The target is the ferric uptake regulation protein from Paraburkholderia.

Target sequence: MNIHRTLKRAGLRSTRARVLVLEFFQQHAHDHLSADRVYSLLNEEIRNVSLSTVYRVLNELTDAKLLSGLVFGGGHMAYELNDGARHDHIVCTVCGSIREFFDPEIEARQQAVAEDLDFSVSGRQLVVFGLCAECRDRGAHVKRAIPSSIAR

Starting binder sequence: MLKISKRVRRVLEFFKRNFDFEEIVYSSPNRLAFKIRDKSGQRYLAQIIEIGDGLFINLRKLN

Predicted structure:
Amino acid sequence: MNIHRTLKRAGLRSTRARVLVLEFFQQHAHDHLSADRVYSLLNEEIRNVSLSTVYRVLNELTDAKLLSGLVFGGGHMAYELNDGARHDHIVCTVCGSIREFFDPEIEARQQAVAEDLDFSVSGRQLVVFGLCAECRDRGAHVKRAIPSSIAR
Amino acid sequence: MLKISKRVRRVLEFFKRNFDFEEIVYSSPNRLAFKIRDKSGQRYLAQIIEIGDGLFINLRKLN
């Protein structure tokens, strides 16, 4: 897909940083990458992209619906390419591993609930938190996925 | 003038009371990223994200 056309359709000029980040995610489809990981990988090839610039661009692309921003408990935030494909996530609260899944029966039930409540669905997100087999076999136990700090 | 939600603004005000505020990196109604500095001079990149009923906060050291 042409990066420049994609950015233009989203109302964004083609800056160097926007092109680099979006191109990176197109080459890493289905990867779930933190801002720090994106920063690290981009700077293995090119030095001069600041962490602030990476954060700005990630937020810009997410608000423009070119990326999806996912928040997984413990303050872990990850980004992935928004290619329009539907999938959900299950996250290990101990090691942070993320597995994608899609179950049409779950989606159908969510749609049915929305219809029963007389809602027009404009989007949905499902994240399941749990303990992966590897962590369970090491003796870990389930943690709640909650924000580490919230000011009120 | 920032066009952020009331909940995001409330958390921003907490950071402004407790840290030296430097600059806004990005803002939209439900997302805010900004730079702050603590009393020791340590700088941070902070991010506040509102998704549905959830409010998420991340604080990353800058060197």
């Amino acid at each position: 897909m042409n990066i420049h056309r994609t950015l233009k359709r989203a109302g964004l000029r083609s800056t160097r940083a926007r092109v680099l980040v979006l191109e990176f995610f197109q080459q890493h489809a289905h990867d779930h990458l933190s801002a720090d990981r994106v920063y690290s990988l981009l700077n293995e090839e090119i030095r001069n992209v600041s962490l602030s610039t990476v954060y700005r661009v990630l937020n810009e692309l997410t608000d423009a619906k070119l990326l999806s921003g996912l928040v997984f408990g413990g303050g872990h935030m990850a980004y992935e390419l928004n290619d329009g494909a539907r999938h959900d996530h299950i996250v290990c609260t101990v090691c942070g591993s993320i597995r994608e899944f899609f179950d049409p029966e779950i989606e159908a039930r969510q749609q049915a609930v929305a219809e029963d409540l007389d809602f027009s669905v404009s989007g949905r997100q499902l994240v399941v938190f749990g303990l992966c087999a590897e962590c369970r076999d090491r003796g870990a136990h389930v943690k709640r996925a909650i924000p580490s700090s919230i000011a009120r | 003038m920032l066009k952020i939600s009331k909940r995001v603004r409330r958390v921003l005000e907490f950071f402004k009371r407790n840290f030296d505020f430097e600059e806004i990196v990005y803002s939209s109604p439900n997302r805010l990223a900004f730079k702050i500095r603590d009393k020791s001079g340590q700088r941070y990149l902070a991010q506040i994200i509102e998704i549905g009923d959830g409010l998420f906060i991340n604080l990353r050291k800058l060197n």

Binding was never measured; all structures and outcomes described here are computed predictions.

## Round 1

Phe14Leu, Tyr26Phe and Phe56Met vs. the running best, initially the starting binder: predicted binding favors the running best. Binder Tyr26, on strand 1, lies against target Arg56, Asn59, Glu60 and Asp63 and hydrogen bonds to Asp63, which phenylalanine cannot do. Binder Phe56, on strand 4, touches target Val71, while the helical Phe14 has no consistent contact. The variant cannot be placed reliably, so the lost hydroxyl is only one possible cause.

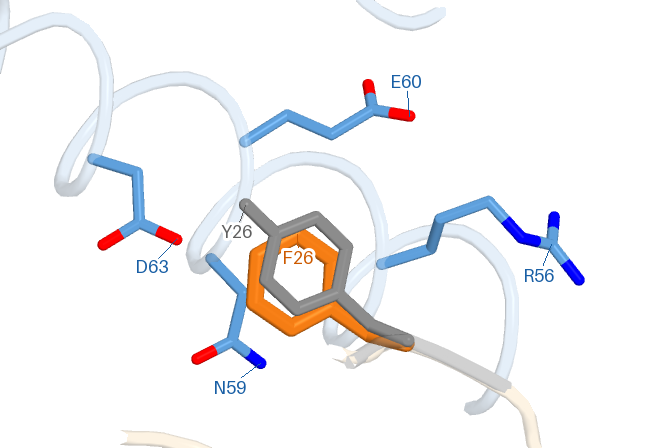
Tyr26Phe overlaid on the earlier pose near target Arg56, Asn59, Glu60 and Asp63, with the old side chain gray, the new one orange and target residues blue. In every panel, a dashed line is a polar contact in that particular model; the text goes by what most predictions agree on, which may be fewer bonds.

## Round 2

With Phe56Gln and Arg60Ile, the binder is predicted to underperform the running best. Glutamine puts a polar amide where a ring met the nonpolar target Val71. Isoleucine removes the charge through which binder Arg60, in a loop beside target Leu51, pairs with target Asp36. The pose is uncertain, and either change could be responsible.

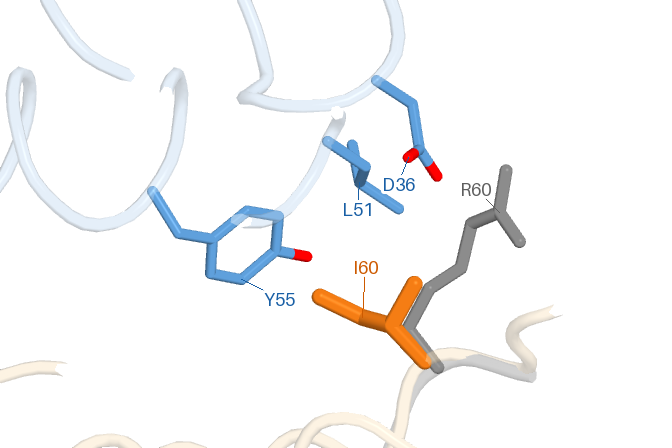
Arg60Ile overlaid on the earlier pose near target Asp36, Leu51 and Tyr55.

## Round 3

The predicted effect of Ser28Ala and Ile49Gln on binding, judged against the running best, is a reduction. Binder Ser28, on strand 1, hydrogen bonds to target Asp63, and Ile49, on strand 3, rests on target Met77. Alanine lacks the hydroxyl, and glutamine probably suits a methionine neighbor less well, but no dependable pose emerges to test either explanation.

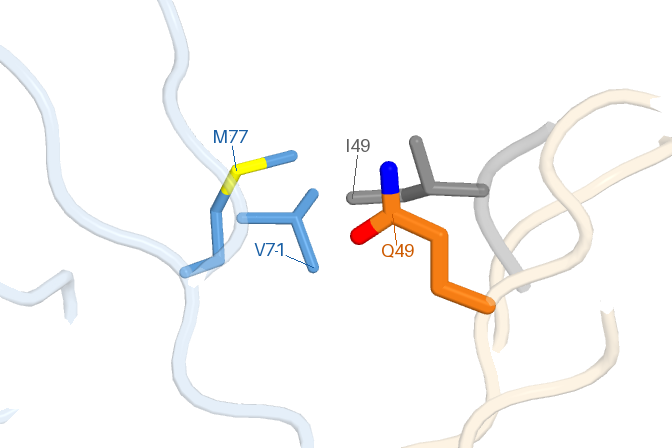
Ile49Gln near target Val71 and Met77.

## Round 4

Predicted binding after Phe56Tyr is stronger than that of the running best. The ring still contacts target Val71, and the backbone hydrogen bond from binder Val25 to target Arg56 drops out, so the contacts do not explain the gain. Tyrosine does add a hydrogen-bonding group beside a target loop. The mutation is carried forward.

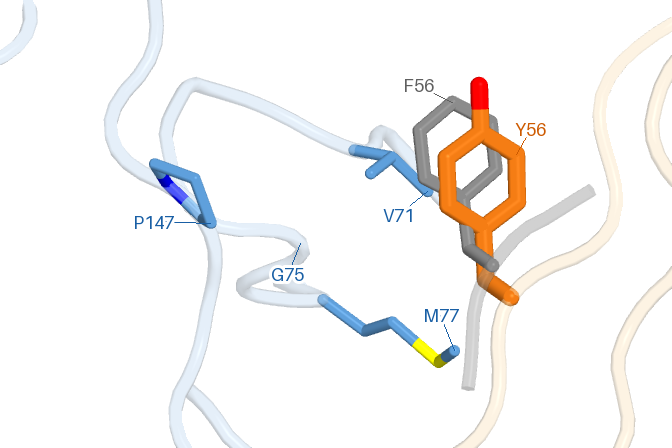
Phe56Tyr near target Val71, Gly75, Met77 and Pro147.

## Round 5

Together, Ile51Met and Asn58Glu greatly improve predicted affinity over the running best. On strand 3, binder Ile51 only grazes target Val71 and Gln125, whereas the longer, flexible methionine settles against Val71 and Met77. On strand 4, Glu58 hydrogen bonds to target Tyr55, which Asn58 by this stage scarcely reaches.

Binder Tyr56 also gains contact with target His76 and a hydrogen bond to the Met77 backbone, and binder Leu45 shifts from target Leu51 to Ser52. Better reach plausibly helps at both mutated sites, though their contributions cannot be separated. Both mutations are kept.

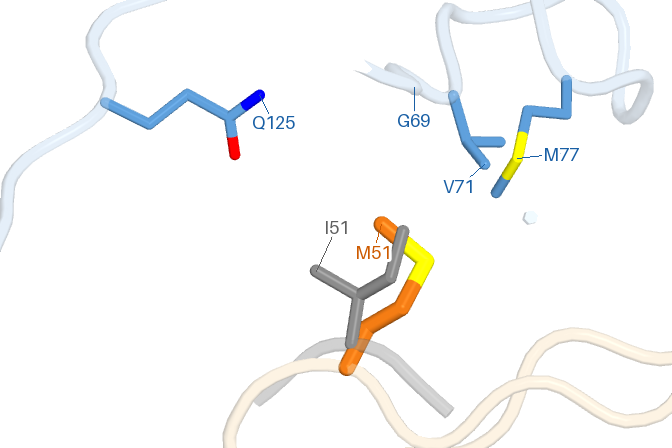
Ile51Met near target Gly69, Val71, Met77 and Gln125.

## Round 6

The predicted consequence of Val25Glu is binding much weaker than that of the running best. Binder Val25, on strand 1, touches target Ser52 and Arg56 and has regained its backbone hydrogen bond to Arg56. Glutamate might be expected to pair with that arginine, yet the variant has no reliable pose. Losing a compact, strand-favoring residue may be costly in this sequence context.

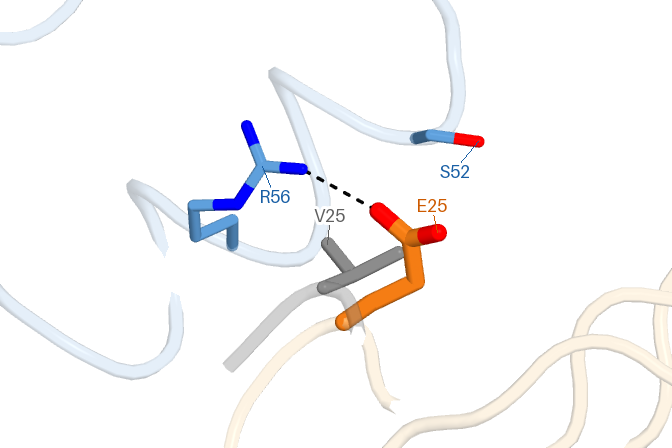
Val25Glu near target Ser52 and Arg56.

## Round 7

Arg31Val and Tyr56Phe vs. the running best: a large advantage to the running best in predicted binding. Binder Arg31, on strand 2, hydrogen bonds to target Asn59, lies against Thr62 and forms a salt bridge with Asp63. Valine can make neither polar interaction, and phenylalanine cannot offer the hydroxyl that presumably bonds to the target Met77 backbone. The variant's placement is unresolved.

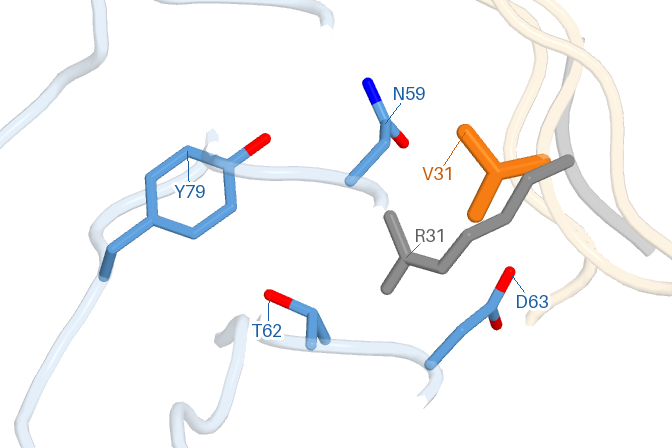
Arg31Val overlaid on the earlier pose near target Asn59, Thr62, Asp63 and Tyr79.

## Round 8

With Arg31Ile, the binder is predicted to fall far short of the running best, again without a trustworthy pose. Replacing the arginine is therefore sufficient for a large loss. Nonpolar bulk apparently cannot substitute for a long, charged side chain that engages both target Asn59 and Asp63.

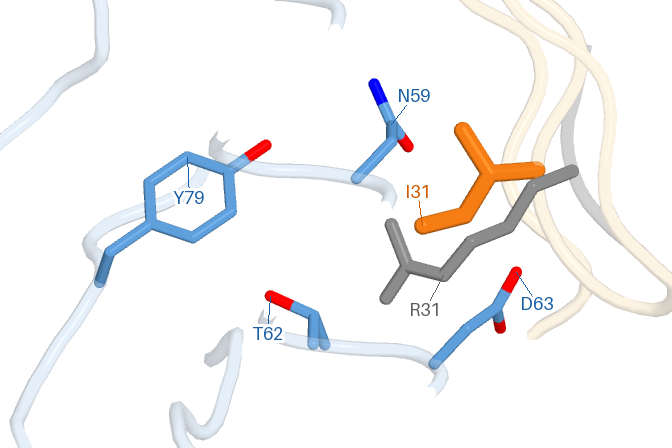
Arg31Ile overlaid on the earlier pose near target Asn59, Thr62, Asp63 and Tyr79.

## Round 9

The computed effect of Val25Glu and Arg60Pro on binding is a reduction relative to the running best. Binder Glu25 now forms a salt bridge with target Arg56, replacing valine's packing and backbone hydrogen bond. Pro60 exchanges the arginine's contacts with target Asp36 and Leu51 for packing on Tyr55.

Binder Met51 gains target Leu70, and binder Glu58 bonds to the target Met77 backbone. However, binder Tyr26, Lys35 and Tyr56 lose contacts with target Arg56, Ser52 and His76, respectively. The new interactions apparently do not offset the losses.

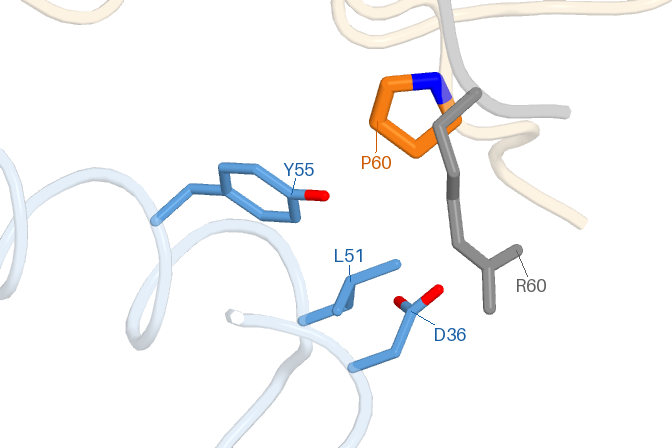
Arg60Pro near target Asp36, Leu51 and Tyr55.

## Round 10

Predicted binding after Val25Trp and Arg60Val is weaker than that of the running best. Tryptophan keeps the backbone hydrogen bond to target Arg56 but packs against Ser52 and Tyr55 rather than Ser52 and Arg56. Binder Val60 gives up the salt bridge to target Asp36 and only brushes Tyr55. Binder Lys35 and Leu45 both lose target Ser52, possibly through crowding by the large indole ring.

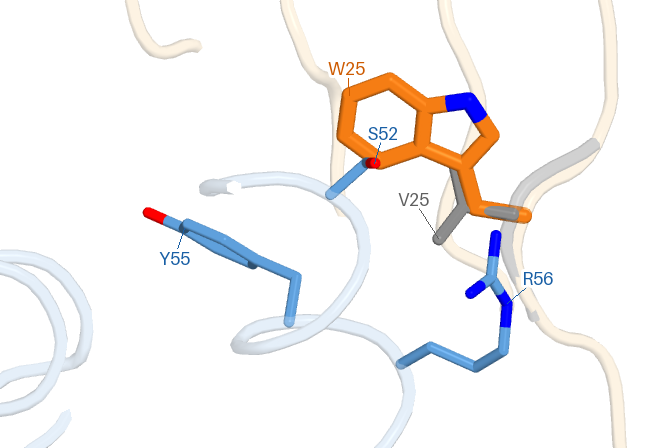
Val25Trp near target Ser52, Tyr55 and Arg56.

## Round 11

Arg31His and Leu45Met sharply weaken predicted affinity relative to the running best, and the pose is uncertain. Histidine is polar, but shorter than arginine and mostly uncharged, so it probably cannot bridge target Asn59 and Asp63. Methionine replaces a strand 3 leucine lying against target Ser52 and Tyr55. Its contribution is unknown, but the result matches the other Arg31 replacements.

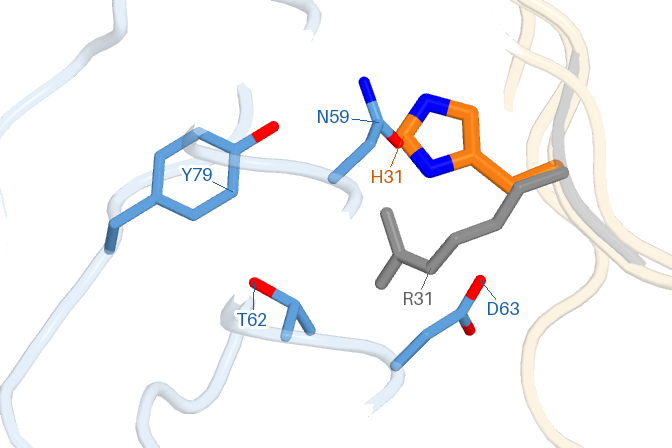
Arg31His overlaid on the earlier pose near target Asn59, Thr62, Asp63 and Tyr79.

## Round 12

The predicted consequence of Ala33Leu, Ala46Val and Arg60Pro is stronger binding than the running best. On strand 2, binder Ala33 barely reaches target Asn59, whereas leucine extends onto Tyr55 and Arg56. Pro60 again leaves target Asp36 and Leu51 for Tyr55. Binder position 46, on strand 3, has no persistent contact with either side chain.

Added nonpolar packing around target Tyr55 may outweigh the lost salt bridge and a lost hydrogen bond between binder Lys35 and target Ser52. No mutation can be credited individually, and all three are carried forward.

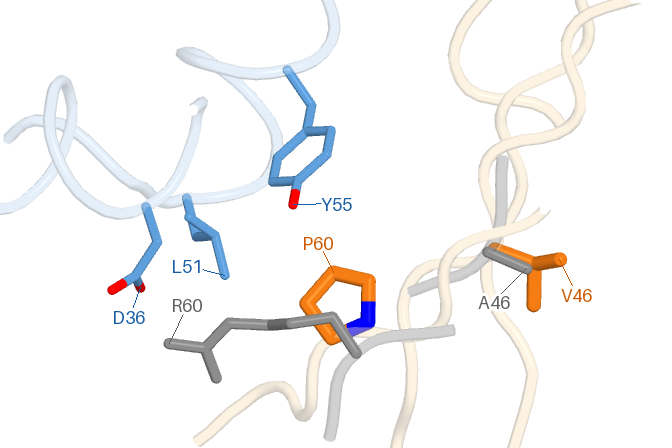
Arg60Pro and Ala46Val, with target Asp36, Leu51 and Tyr55.

## Round 13

Ile49Val and Gly54Glu vs. the running best: roughly a tie in predicted binding. The smaller valine still contacts target Met77, and Glu54, on strand 4, touches target Ser148 where glycine had no stable partner. Binder Glu58 gains a hydrogen bond to the target Met77 backbone, but binder Met51 loses target Val71 and Met77, and binder Tyr56 loses target His76. These changes may cancel, and the running best is unchanged.

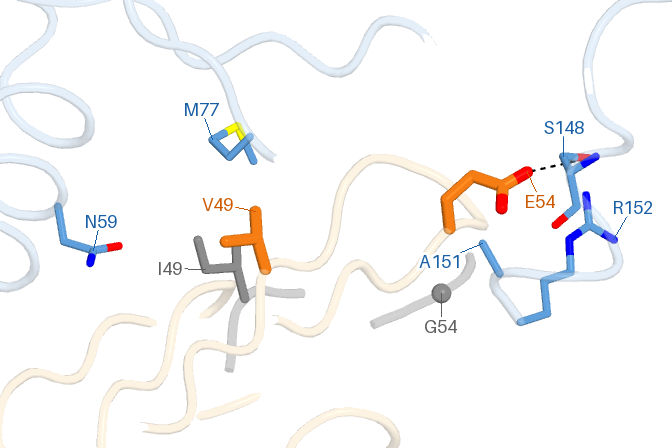
Gly54Glu and Ile49Val, with target Asn59, Met77, Ser148, Ala151 and Arg152.

## Round 14

With Lys35Ile, Gln47Asn and Gly54Glu, the binder is predicted to perform about like the running best. On strand 3, Asn47 preserves glutamine's packing on target Tyr55 and hydrogen bond to Asn59, suggesting that either amide serves. On strand 2, Ile35 gives up an already faint contact with target Ser52, while Glu54 merely skims target Ala151 and Arg152.

Binder Leu45 gains target Leu51, binder Met51 loses target Val71, and binder Tyr56 loses target His76 and its bond to Met77. The mutations are not kept.

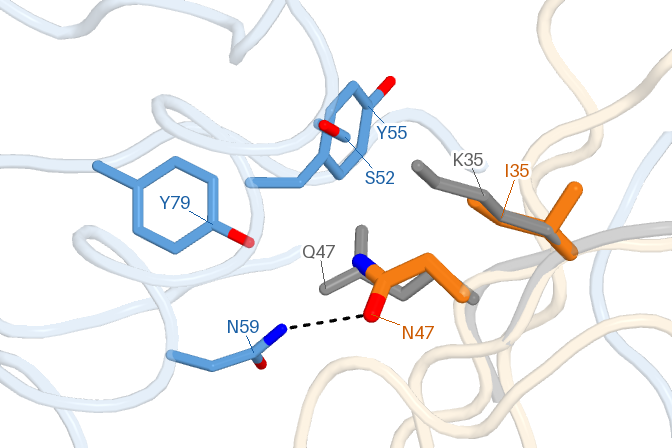
Gln47Asn and Lys35Ile, with target Ser52, Tyr55, Asn59 and Tyr79.

## Round 15

The predicted effect of Val25Glu, Gln47Asn and Gly54Glu on binding, judged against the running best, is about neutral. Glu25 turns packing on target Arg56 into a salt bridge, Asn47 retains the glutamine's contacts, and Glu54 finds no steady partner. Binder Tyr56 loses target His76 and its bond to Met77, and binder Glu58 loses its bond to target Tyr55.

The earlier cost of Val25Glu thus appears to depend on context, although the contacts do not establish why. The running best stands.

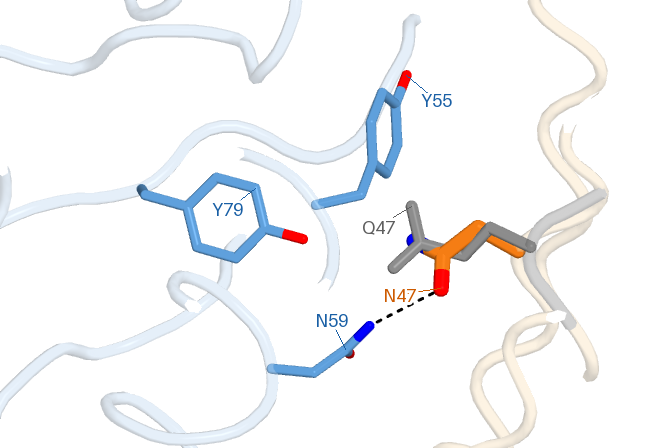
Gln47Asn near target Tyr55, Asn59 and Tyr79.

## Round 16

Predicted binding after Gln47Asn, Gly54Glu and Leu55Val is about the same as that of the running best. Asn47 again holds target Tyr55 and Asn59. Glu54 and its strand 4 neighbor Val55 replace residues without lasting contacts and only graze the target's C-terminus, probably adding little. Binder Leu45, Met51 and Tyr56 shift contacts as in round 14, and the mutations are not adopted.

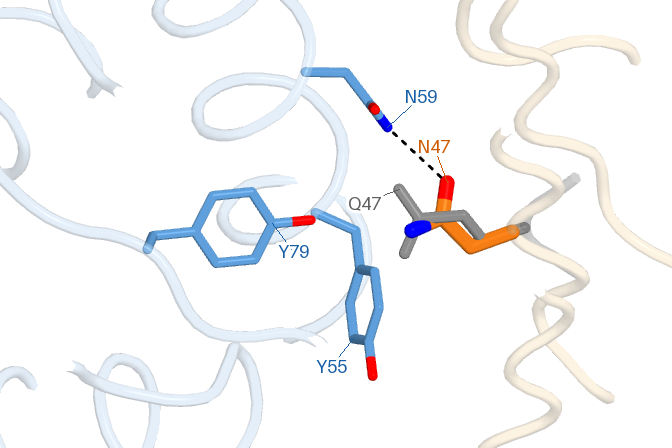
Gln47Asn near target Tyr55, Asn59 and Tyr79.

## Final design

The best design overall comes from round 12 and carries Ala33Leu, Ala46Val, Ile51Met, Phe56Tyr, Asn58Glu and Arg60Pro. It has a confidently modelled interface and is predicted to bind far better than the starting binder.

Final binder sequence: MLKISKRVRRVLEFFKRNFDFEEIVYSSPNRLLFKIRDKSGQRYLVQIIEMGDGLYIELPKLN

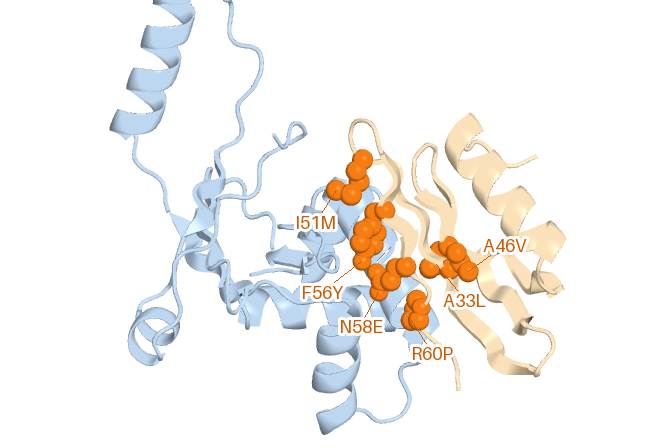
The final complex, with the target pale blue, the binder pale orange and side chains that differ from the start as orange spheres.

## What the target favors

At target Asn59 and Asp63, the predictions favor polar partners: above all arginine at binder position 31, supported by the hydroxyls of Tyr26 and Ser28 and an amide at position 47. Around target Tyr55 and Arg56, they favor nonpolar packing from binder Val25, Leu33, Leu45 and Pro60, with binder Glu58 hydrogen bonding to Tyr55. At target Val71 and Met77, they favor tyrosine at binder position 56 and hydrophobic side chains at 49 and 51. Apart from Arg31, Val25 and Tyr56, these preferences rest on contacts and combined mutations.

The predictions argue most clearly against shorter, uncharged residues at binder position 31. Glutamate or tryptophan at 25 and glutamine at 49 or 56 appear in no improved design, and reaching toward the target's C-terminus from position 54 brings no evident predicted gain.